The target is ferrous iron transport protein A from Archaea: MNSRYERLSNAPENLELKIVRINSRNPIVRRKLMDLGLLPGTKVKIVRRAPLGDPIEISVKGYQLSLRICEAEHVIVAENGKVKQHDSTSFPKRR

The starting binder is a nanobody, numbered sequentially along its chain: EVQLVESGGGLVQAGGSLRLSCVASGIGSNLEYAAWYRQPPGNERDWVATIAINHIDYADSVKGRFTVSRDNAKNTLYLQMNSLEPEDTATYYCWDLFREIWGQGTLVTVSS

This is the structural model for those sequences.
Amino acid sequence: MNSRYERLSNAPENLELKIVRINSRNPIVRRKLMDLGLLPGTKVKIVRRAPLGDPIEISVKGYQLSLRICEAEHVIVAENGKVKQHDSTSFPKRR
Amino acid sequence: EVQLVESGGGLVQAGGSLRLSCVASGIGSNLEYAAWYRQPPGNERDWVATIAINHIDYADSVKGRFTVSRDNAKNTLYLQMNSLEPEDTATYYCWDLFREIWGQGTLVTVSS
Repeated sequence: MNSRYERLSNAPENLELKIVRINSRNPIVRRKLMDLGLLPGTKVKIVRRAPLGDPIEISVKGYQLSLRICEAEHVIVAENGKVKQHDSTSFPKRR
Repeated sequence: EVQLVESGGGLVQAGGSLRLSCVASGIGSNLEYAAWYRQPPGNERDWVATIAINHIDYADSVKGRFTVSRDNAKNTLYLQMNSLEPEDTATYYCWDLFREIWGQGTLVTVSS
């Protein structure tokens, strides 16, 4: 068990991830994210980042939407526990 | 003020079944966005299932064995766990996603 919980804002592009929870104390931000369908269990992938790194475009449930980094940092994600890397020195917390 | 109380945990043999309940108090009738998580001994809390108005989803490890449901009249969330395996041993937590509150958990131990 390691750093299975990473912020979506820091995730690599093109890696399929699953949302584990929304971590924000601002109820307006939480409601917005949940209304966009960003719920625990939902699969998500960063498709691209804007040239300055913000916003990011993500693929969710067959459609794409744009998130600001200040929103995406509240979305906690993890891989499905399937393929993992791969490294024999796997540790740190990347992730 | 809002509280969530999980119950229904206990010791059960592998292959058995158990039904957990999560009762919300202080909220009108609404676990609008809710989820179950579990924390195996010595590990981090992992997501198990999500229920929202028109959406139910499960972690791959429990799909087909666990069913989440909601009784709005009782303001209660349920987790029906069937075909339990030793790796399902964990403390199970209910989580109100919108208010970001959790209960104190209920321990499930599955013996082989």

Every structure and binding effect described here is predicted by computation, and none has been measured in a laboratory.

Does Y33->D/T50->S in the binder help or hurt? It is predicted to hurt. In the starting design, Y33 of CDR1 rests against the target's M34 and L39 and hydrogen-bonds to its D35, while T50 of CDR2 hydrogen-bonds to the backbone of target P40. The variant cannot be placed reliably on the target. A short, charged aspartate seems a poor partner for nonpolar side chains, but either substitution could be responsible. We keep the starting design.

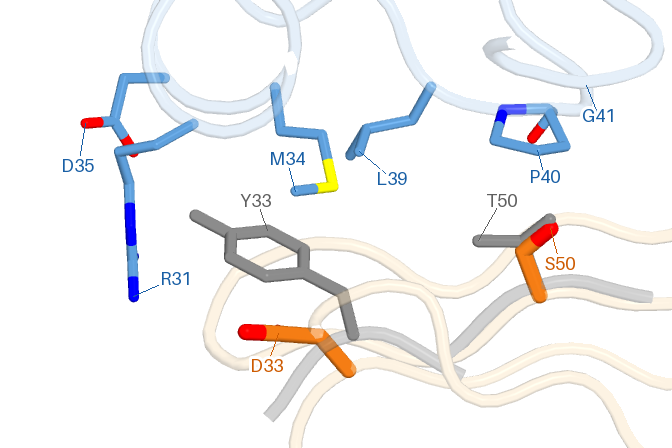
Y33->D/T50->S laid onto the earlier pose, with old side chains in gray, new ones in orange, and target residues including M34, D35, L39 and P40 in blue. Throughout, dashed lines are the polar contacts of just the one model drawn; the description keeps to bonds found in a majority of the models.

Does E32->M make the association less stable? No, predicted stability is about the same. E32 in CDR1 forms a salt bridge with the target's R31, whereas methionine finds no lasting partner. The hydrogen bond from binder Y33 to target D35 also disappears. These polar links apparently add little, perhaps because water competes for the same groups. The starting design stays.

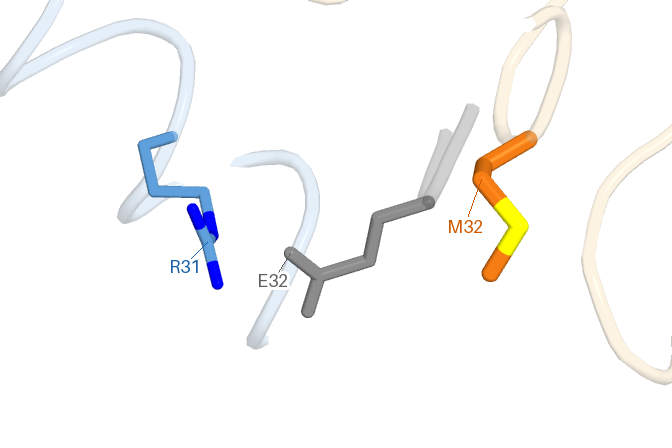
E32->M beside the target's R31.

Does T50->W/H55->Y improve or worsen binding? It worsens predicted binding. Both positions lie in CDR2, where T50 bonds to the backbone of target P40 and H55 leans on target L39. With the larger rings, no trustworthy arrangement of the complex emerges. Crowding is a reasonable guess, though this step cannot tell us which ring is at fault, and neither is kept.

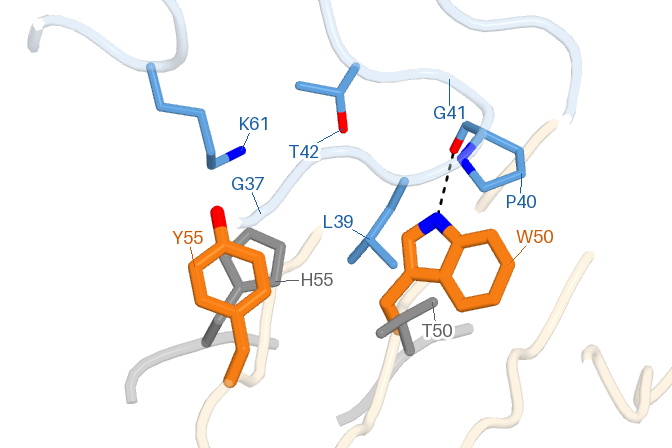
T50->W/H55->Y near the target's L39, P40, G41 and K61.

Does Y58->Q/F98->H make the nanobody bind better? No, modelled binding stays about the same. Position 58 in CDR2 has no persistent contact with either side chain. In CDR3, H98 gives up the packing of F98 against the target's R31 and M34 but keeps the backbone hydrogen bond to its R30, a bond that needs no particular side chain. Binder E100 also settles against target S24, which may compensate. The starting design remains the best design so far.

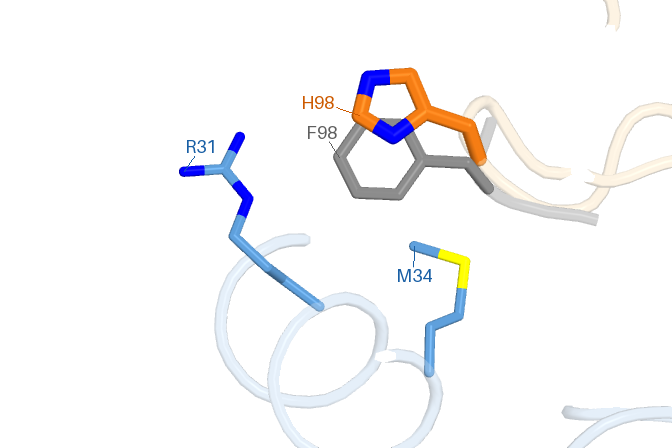
F98->H by the target's R31 and M34, with the old binder laid onto the new pose.

Does H55->T/L97->M cost us anything? No, it gains predicted binding. In CDR2, T55 loses the contact histidine makes with target L39. In CDR3, L97 touches only target P40, whereas M97 reaches the target's I22, M34 and L39 and adds a backbone hydrogen bond to its R30.

The binder shifts as well. Its framework D46 forms a salt bridge with target R4, its W95 meets target I22, and its W102 meets target R21, while its Y33 loses the bond to target D35. Long, flexible methionine plausibly suits this nonpolar patch, although the two substitutions are not tested apart. We carry both forward.

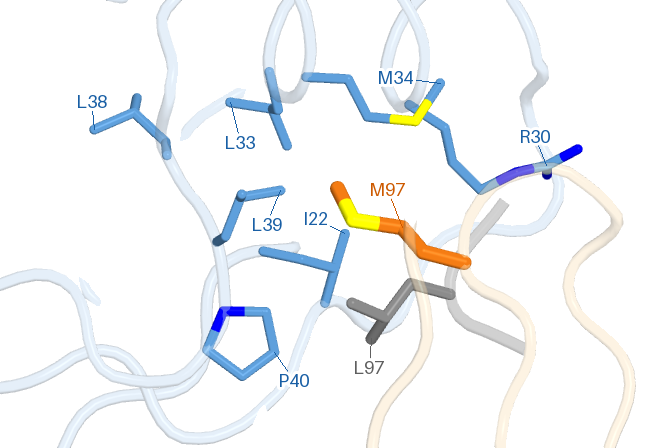
L97->M among the target's I22, R30, M34, L39 and P40.

Does the Y33->P/T50->F variant bind more tightly than the best design so far? No, its computed binding is far weaker. It removes the tyrosine ring that covers the target's M34 and L39, along with the threonine bonded to the backbone of target P40, and no dependable pose results. Proline may distort CDR1, and phenylalanine brings bulk without a hydroxyl group. Both are dropped.

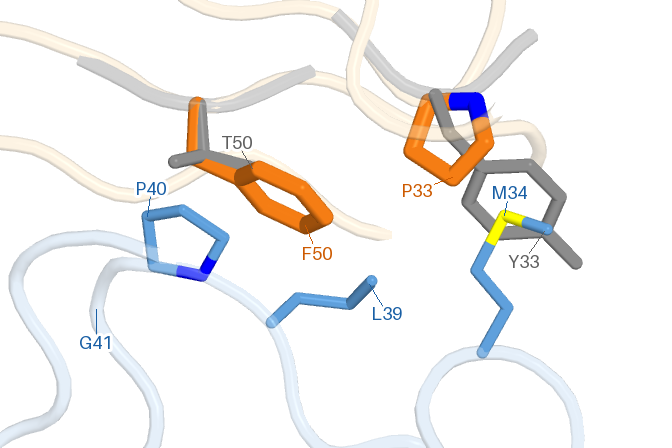
Y33->P/T50->F laid onto the earlier pose, near the target's M34, L39, P40 and G41.

Does M97->E/E100->W help or hurt? It hurts badly in the prediction. Beforehand, M97 lies among the target's I22, M34 and L39, and E100, also in CDR3, rests on target R30. Afterward, the binder's placement is too uncertain to read contacts from. Burying a charge among nonpolar groups is usually costly, so glutamate at 97 is a natural suspect, though tryptophan may contribute. We keep neither.

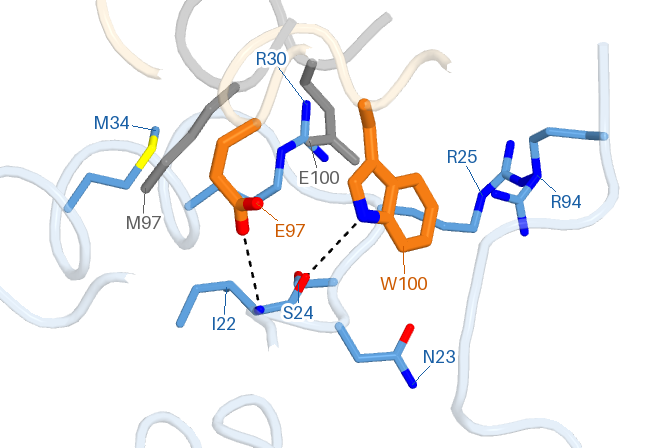
M97->E/E100->W with the target's I22, S24, R25, R30 and M34.

Does W95->R/F98->I destabilize the complex? No, it is expected to be about as stable. In CDR3, R95 abandons tryptophan's contacts with the target's I22 and P40. I98 keeps the backbone bond to target R30 and trades target M34 for R31.

The binder also moves. Its framework residues Y37 and D46 lose their polar links to the target's V20, R4 and Y5, while its E32 and Y33 regain theirs to the target's R31 and D35. Gains and losses appear to cancel, and the best design so far is unchanged.

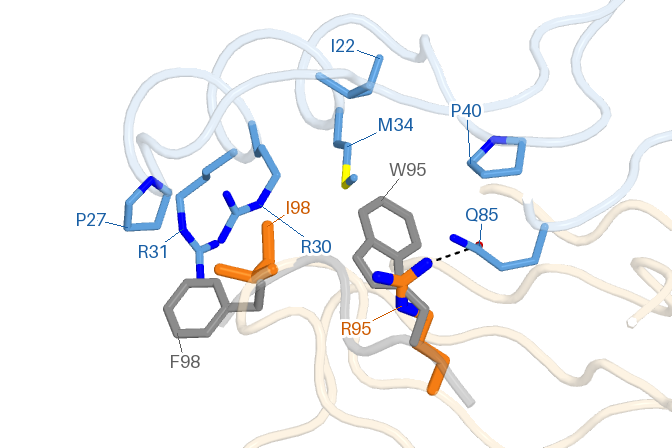
W95->R/F98->I near the target's I22, R30, R31, M34 and P40.

Is binding better or worse with N54->R/M97->V? It is predicted to be much worse. N54 in CDR2 has no regular partner, while M97 touches the target's I22, M34 and L39. The variant yields no convincing complex. Valine is nonpolar but short and branched, so it may lack the necessary reach, although harm from the new arginine cannot be excluded. The pair is set aside.

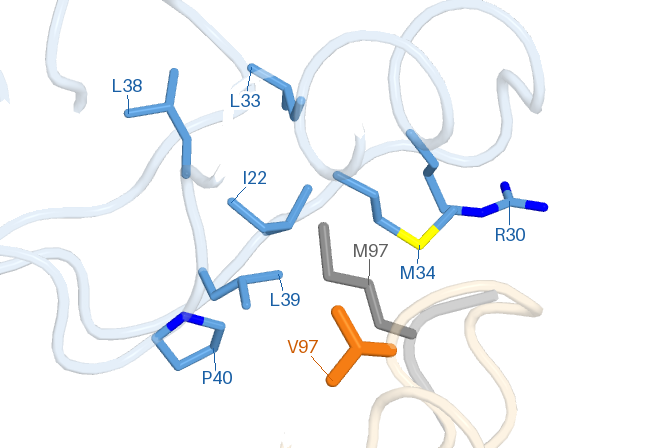
M97->V laid onto the earlier pose, among the target's I22, L33, M34 and L39.

Do we get better binding from E100->V? No, computed binding hardly changes. Valine lies against target R30 just as glutamate does, and contact with target R21 passes from the binder's W102 to its W95. Because this substitution comes alone, it suggests that the design does not need a negative charge at 100. With nothing gained, it is not carried forward.

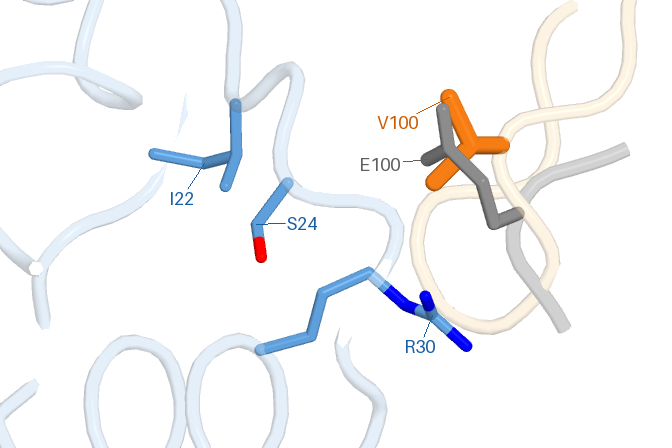
E100->V beside the target's I22, S24 and R30.

Do we lose any binding with F98->Y/R99->S? No, predicted binding improves. Y98 keeps the backbone bond to target R30 and the contact with target M34, and it adds a hydrogen bond to target R31, presumably through its hydroxyl. Its CDR3 neighbor at 99 only grazes target R30, before and after. Binder E100 meanwhile recovers a salt bridge to target R30 and a bond to the backbone of target S24. The loop may simply sit better, and either substitution could be the cause. Both join the best design so far.

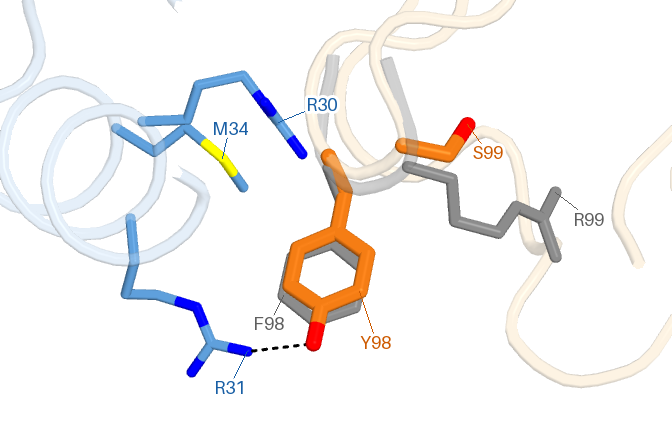
F98->Y/R99->S with the target's R30, R31 and M34.

Does the M97->I/S99->R variant hold the target more tightly? No, its modelled binding is weaker. M97 by now touches the target's I22, L33, M34 and L39. Of these, isoleucine retains only M34, though it picks up target P40 and keeps the backbone bond to target R30. R99 merely brushes that arginine, as serine does.

In the shifted pose, binder E100 gains a salt bridge to target R21 but loses its bond to target S24 and its packing against target R30. Branching at 97 again looks unhelpful, with the caveat that 99 changes too. We keep M97 and S99.

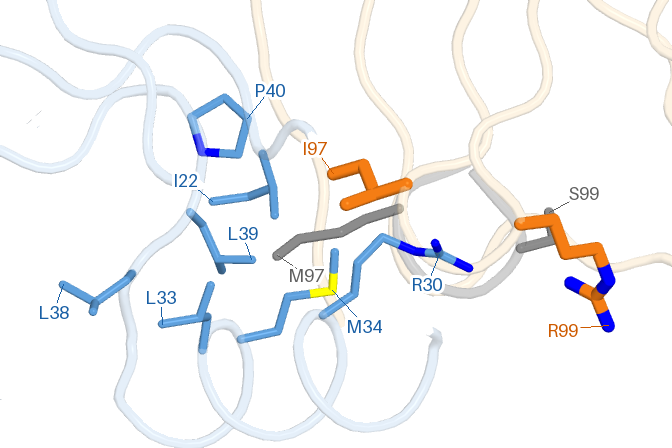
M97->I/S99->R near the target's I22, R30, L33, M34, L39 and P40.

Is T50->V/E100->P a help or a hindrance? A severe hindrance, by prediction. Valine resembles threonine in shape but has no hydroxyl to offer the backbone of target P40. Proline cannot reproduce glutamate's polar links to the target's S24 and R30, and it constrains CDR3. Without a reliable structure for the variant, both explanations remain conjecture. Neither substitution is kept.

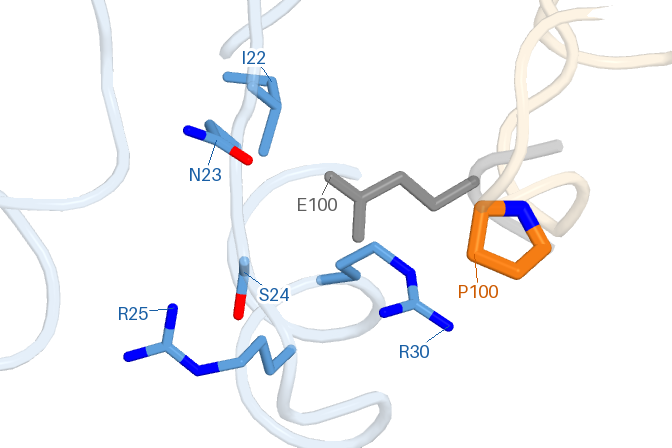
E100->P laid onto the earlier pose, beside the target's N23, S24, R25 and R30.

Does T50->W on its own make the association less stable? Yes, it is predicted to be far less stable. Threonine bonds to the backbone of target P40, whereas tryptophan leaves the binder with no well-defined position. This time we can assign the loss to one site. Together with the earlier serine, valine and aromatic variants, it suggests that both threonine's size and its hydroxyl matter. T50 stays.

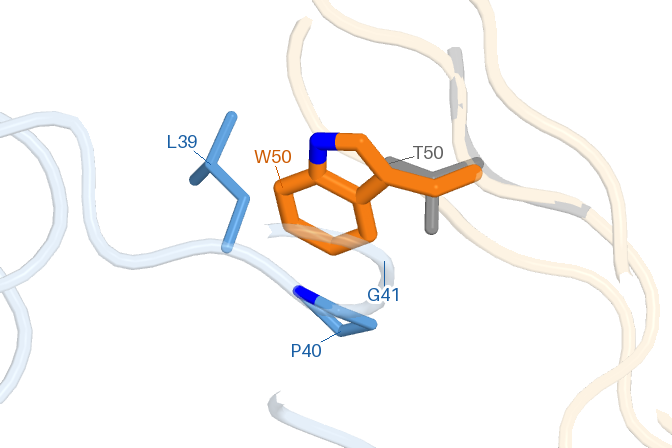
T50->W laid onto the earlier pose, against the target's L39, P40 and G41.

Does E100->H improve or worsen binding? It greatly improves predicted binding. Glutamate's salt bridge to target R30 and bond to the backbone of target S24 vanish, as does the contact of binder W102 with target R21. Histidine instead nestles against the target's N23, R25 and R30. A compact polar ring can lie along flat amide and arginine groups, so fit may matter more here than opposite charge. That would agree with valine, which touches only target R30 and brings no gain. We carry H100 forward.

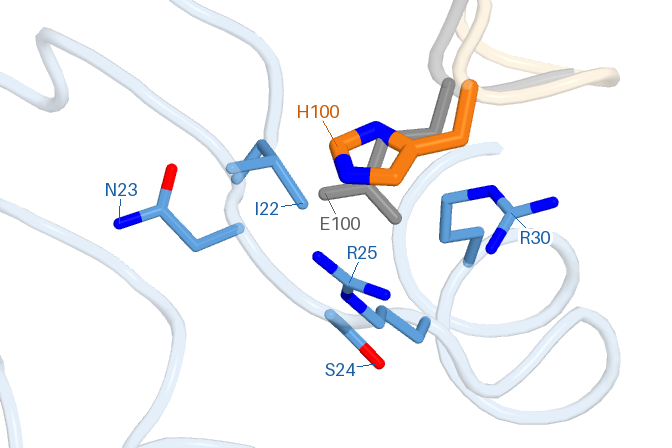
E100->H among the target's N23, S24, R25 and R30.

Does Y98->M/H100->Y give better binding? No, the variant is expected to bind worse. M98 retains the backbone bond to target R30 and contact with target M34, but no longer touches target R31. Y100 keeps all of histidine's partners, adds target S24 and hydrogen-bonds to target N23. The contacts do not readily explain the loss, which warns us against equating more contacts with a better design. Y98 and H100 stay.

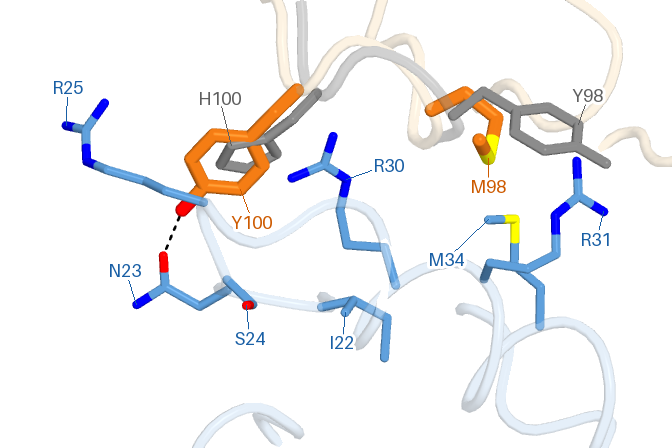
Y98->M/H100->Y with the target's N23, S24, R25, R30, R31 and M34.

Does M97->E/Y98->K cost us binding? Yes, the predicted loss is large. M97 fills the patch formed by the target's I22, L33, M34 and L39, and Y98 lies against the target's R31 and M34. Their replacements give no credible bound structure. Glutamate would put a charge in nonpolar surroundings, and lysine may be repelled by the target's nearby arginines. We cannot separate these effects, and both substitutions are discarded.

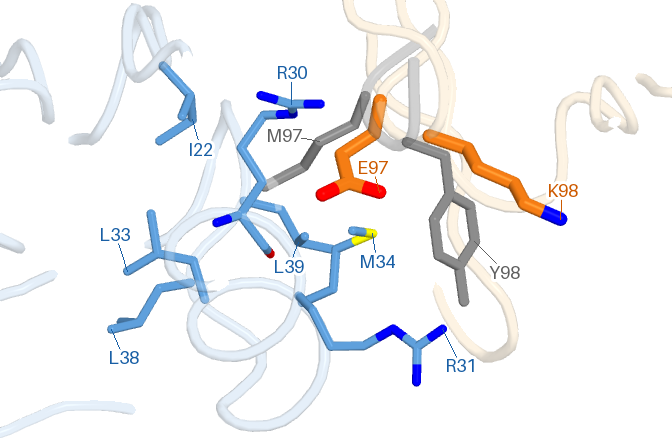
M97->E/Y98->K laid onto the earlier pose, near the target's I22, R30, R31, L33, M34 and L39.

Does the D57->Y/Y98->E variant bind more tightly than the best design so far? No, computed binding is essentially unchanged. In CDR2, D57 scarcely reaches target G41, whereas tyrosine rests on it and hydrogen-bonds to target K61. E98 keeps the backbone bond to target R30 and contact with target M34, and forms a salt bridge with target R31. The new polar links may only repay the cost of shedding water, or one substitution may offset the other. Neither is adopted.

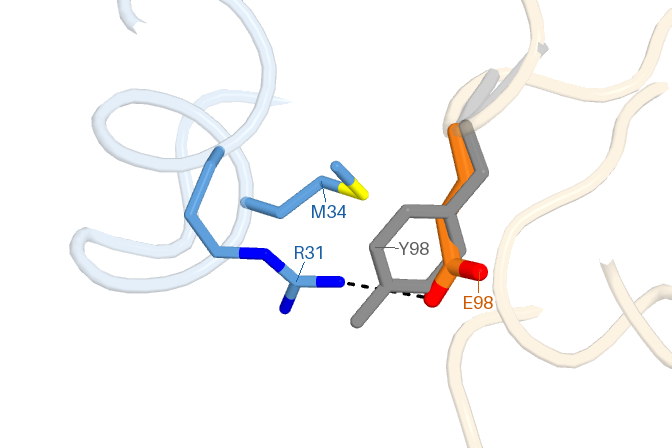
Y98->E beside the target's R31 and M34.

The best design overall carries H55->T/L97->M/F98->Y/R99->S/E100->H and is predicted to bind far better than the start, with a confidently modelled interface. Its sequence is: EVQLVESGGGLVQAGGSLRLSCVASGIGSNLEYAAWYRQPPGNERDWVATIAINTIDYADSVKGRFTVSRDNAKNTLYLQMNSLEPEDTATYYCWDMYSHIWGQGTLVTVSS

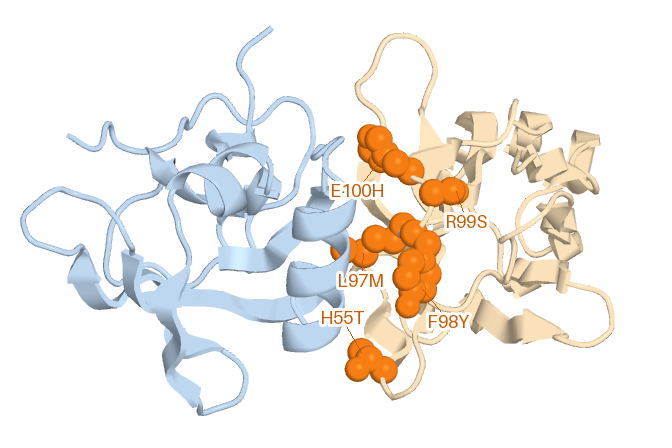
The whole final complex, with the target in pale blue, the binder in pale orange and the side chains that differ from the start as orange spheres.

So what does this target want from a binder? The predictions favor a CDR3 with flexible, unbranched, nonpolar methionine at 97, reaching the target's I22, L33, M34 and L39, and a compact histidine ring at 100 against its N23, R25 and R30. Binder positions 97 and 98 both make backbone hydrogen bonds to target R30. The side chain at 98 is more forgiving, with tyrosine serving well beside the target's R31 and M34.

Around that loop, the favored binder keeps small, polar T50 at the backbone of target P40, aromatic Y33 on the target's M34 and L39, and W95 on its I22 and P40. The framework takes part too: Y37 bonds to the backbone of target V20, W47 covers the target's V20, P40 and G41, and acidic D46 and D60 pair with the target's R4 and K18.

The predictions argue most directly against bulk at binder position 50. From paired substitutions, and so less firmly, they also discourage other replacements of T50, charged or branched side chains at 97, lysine at 98, loss of the ring at 33, and proline at 100.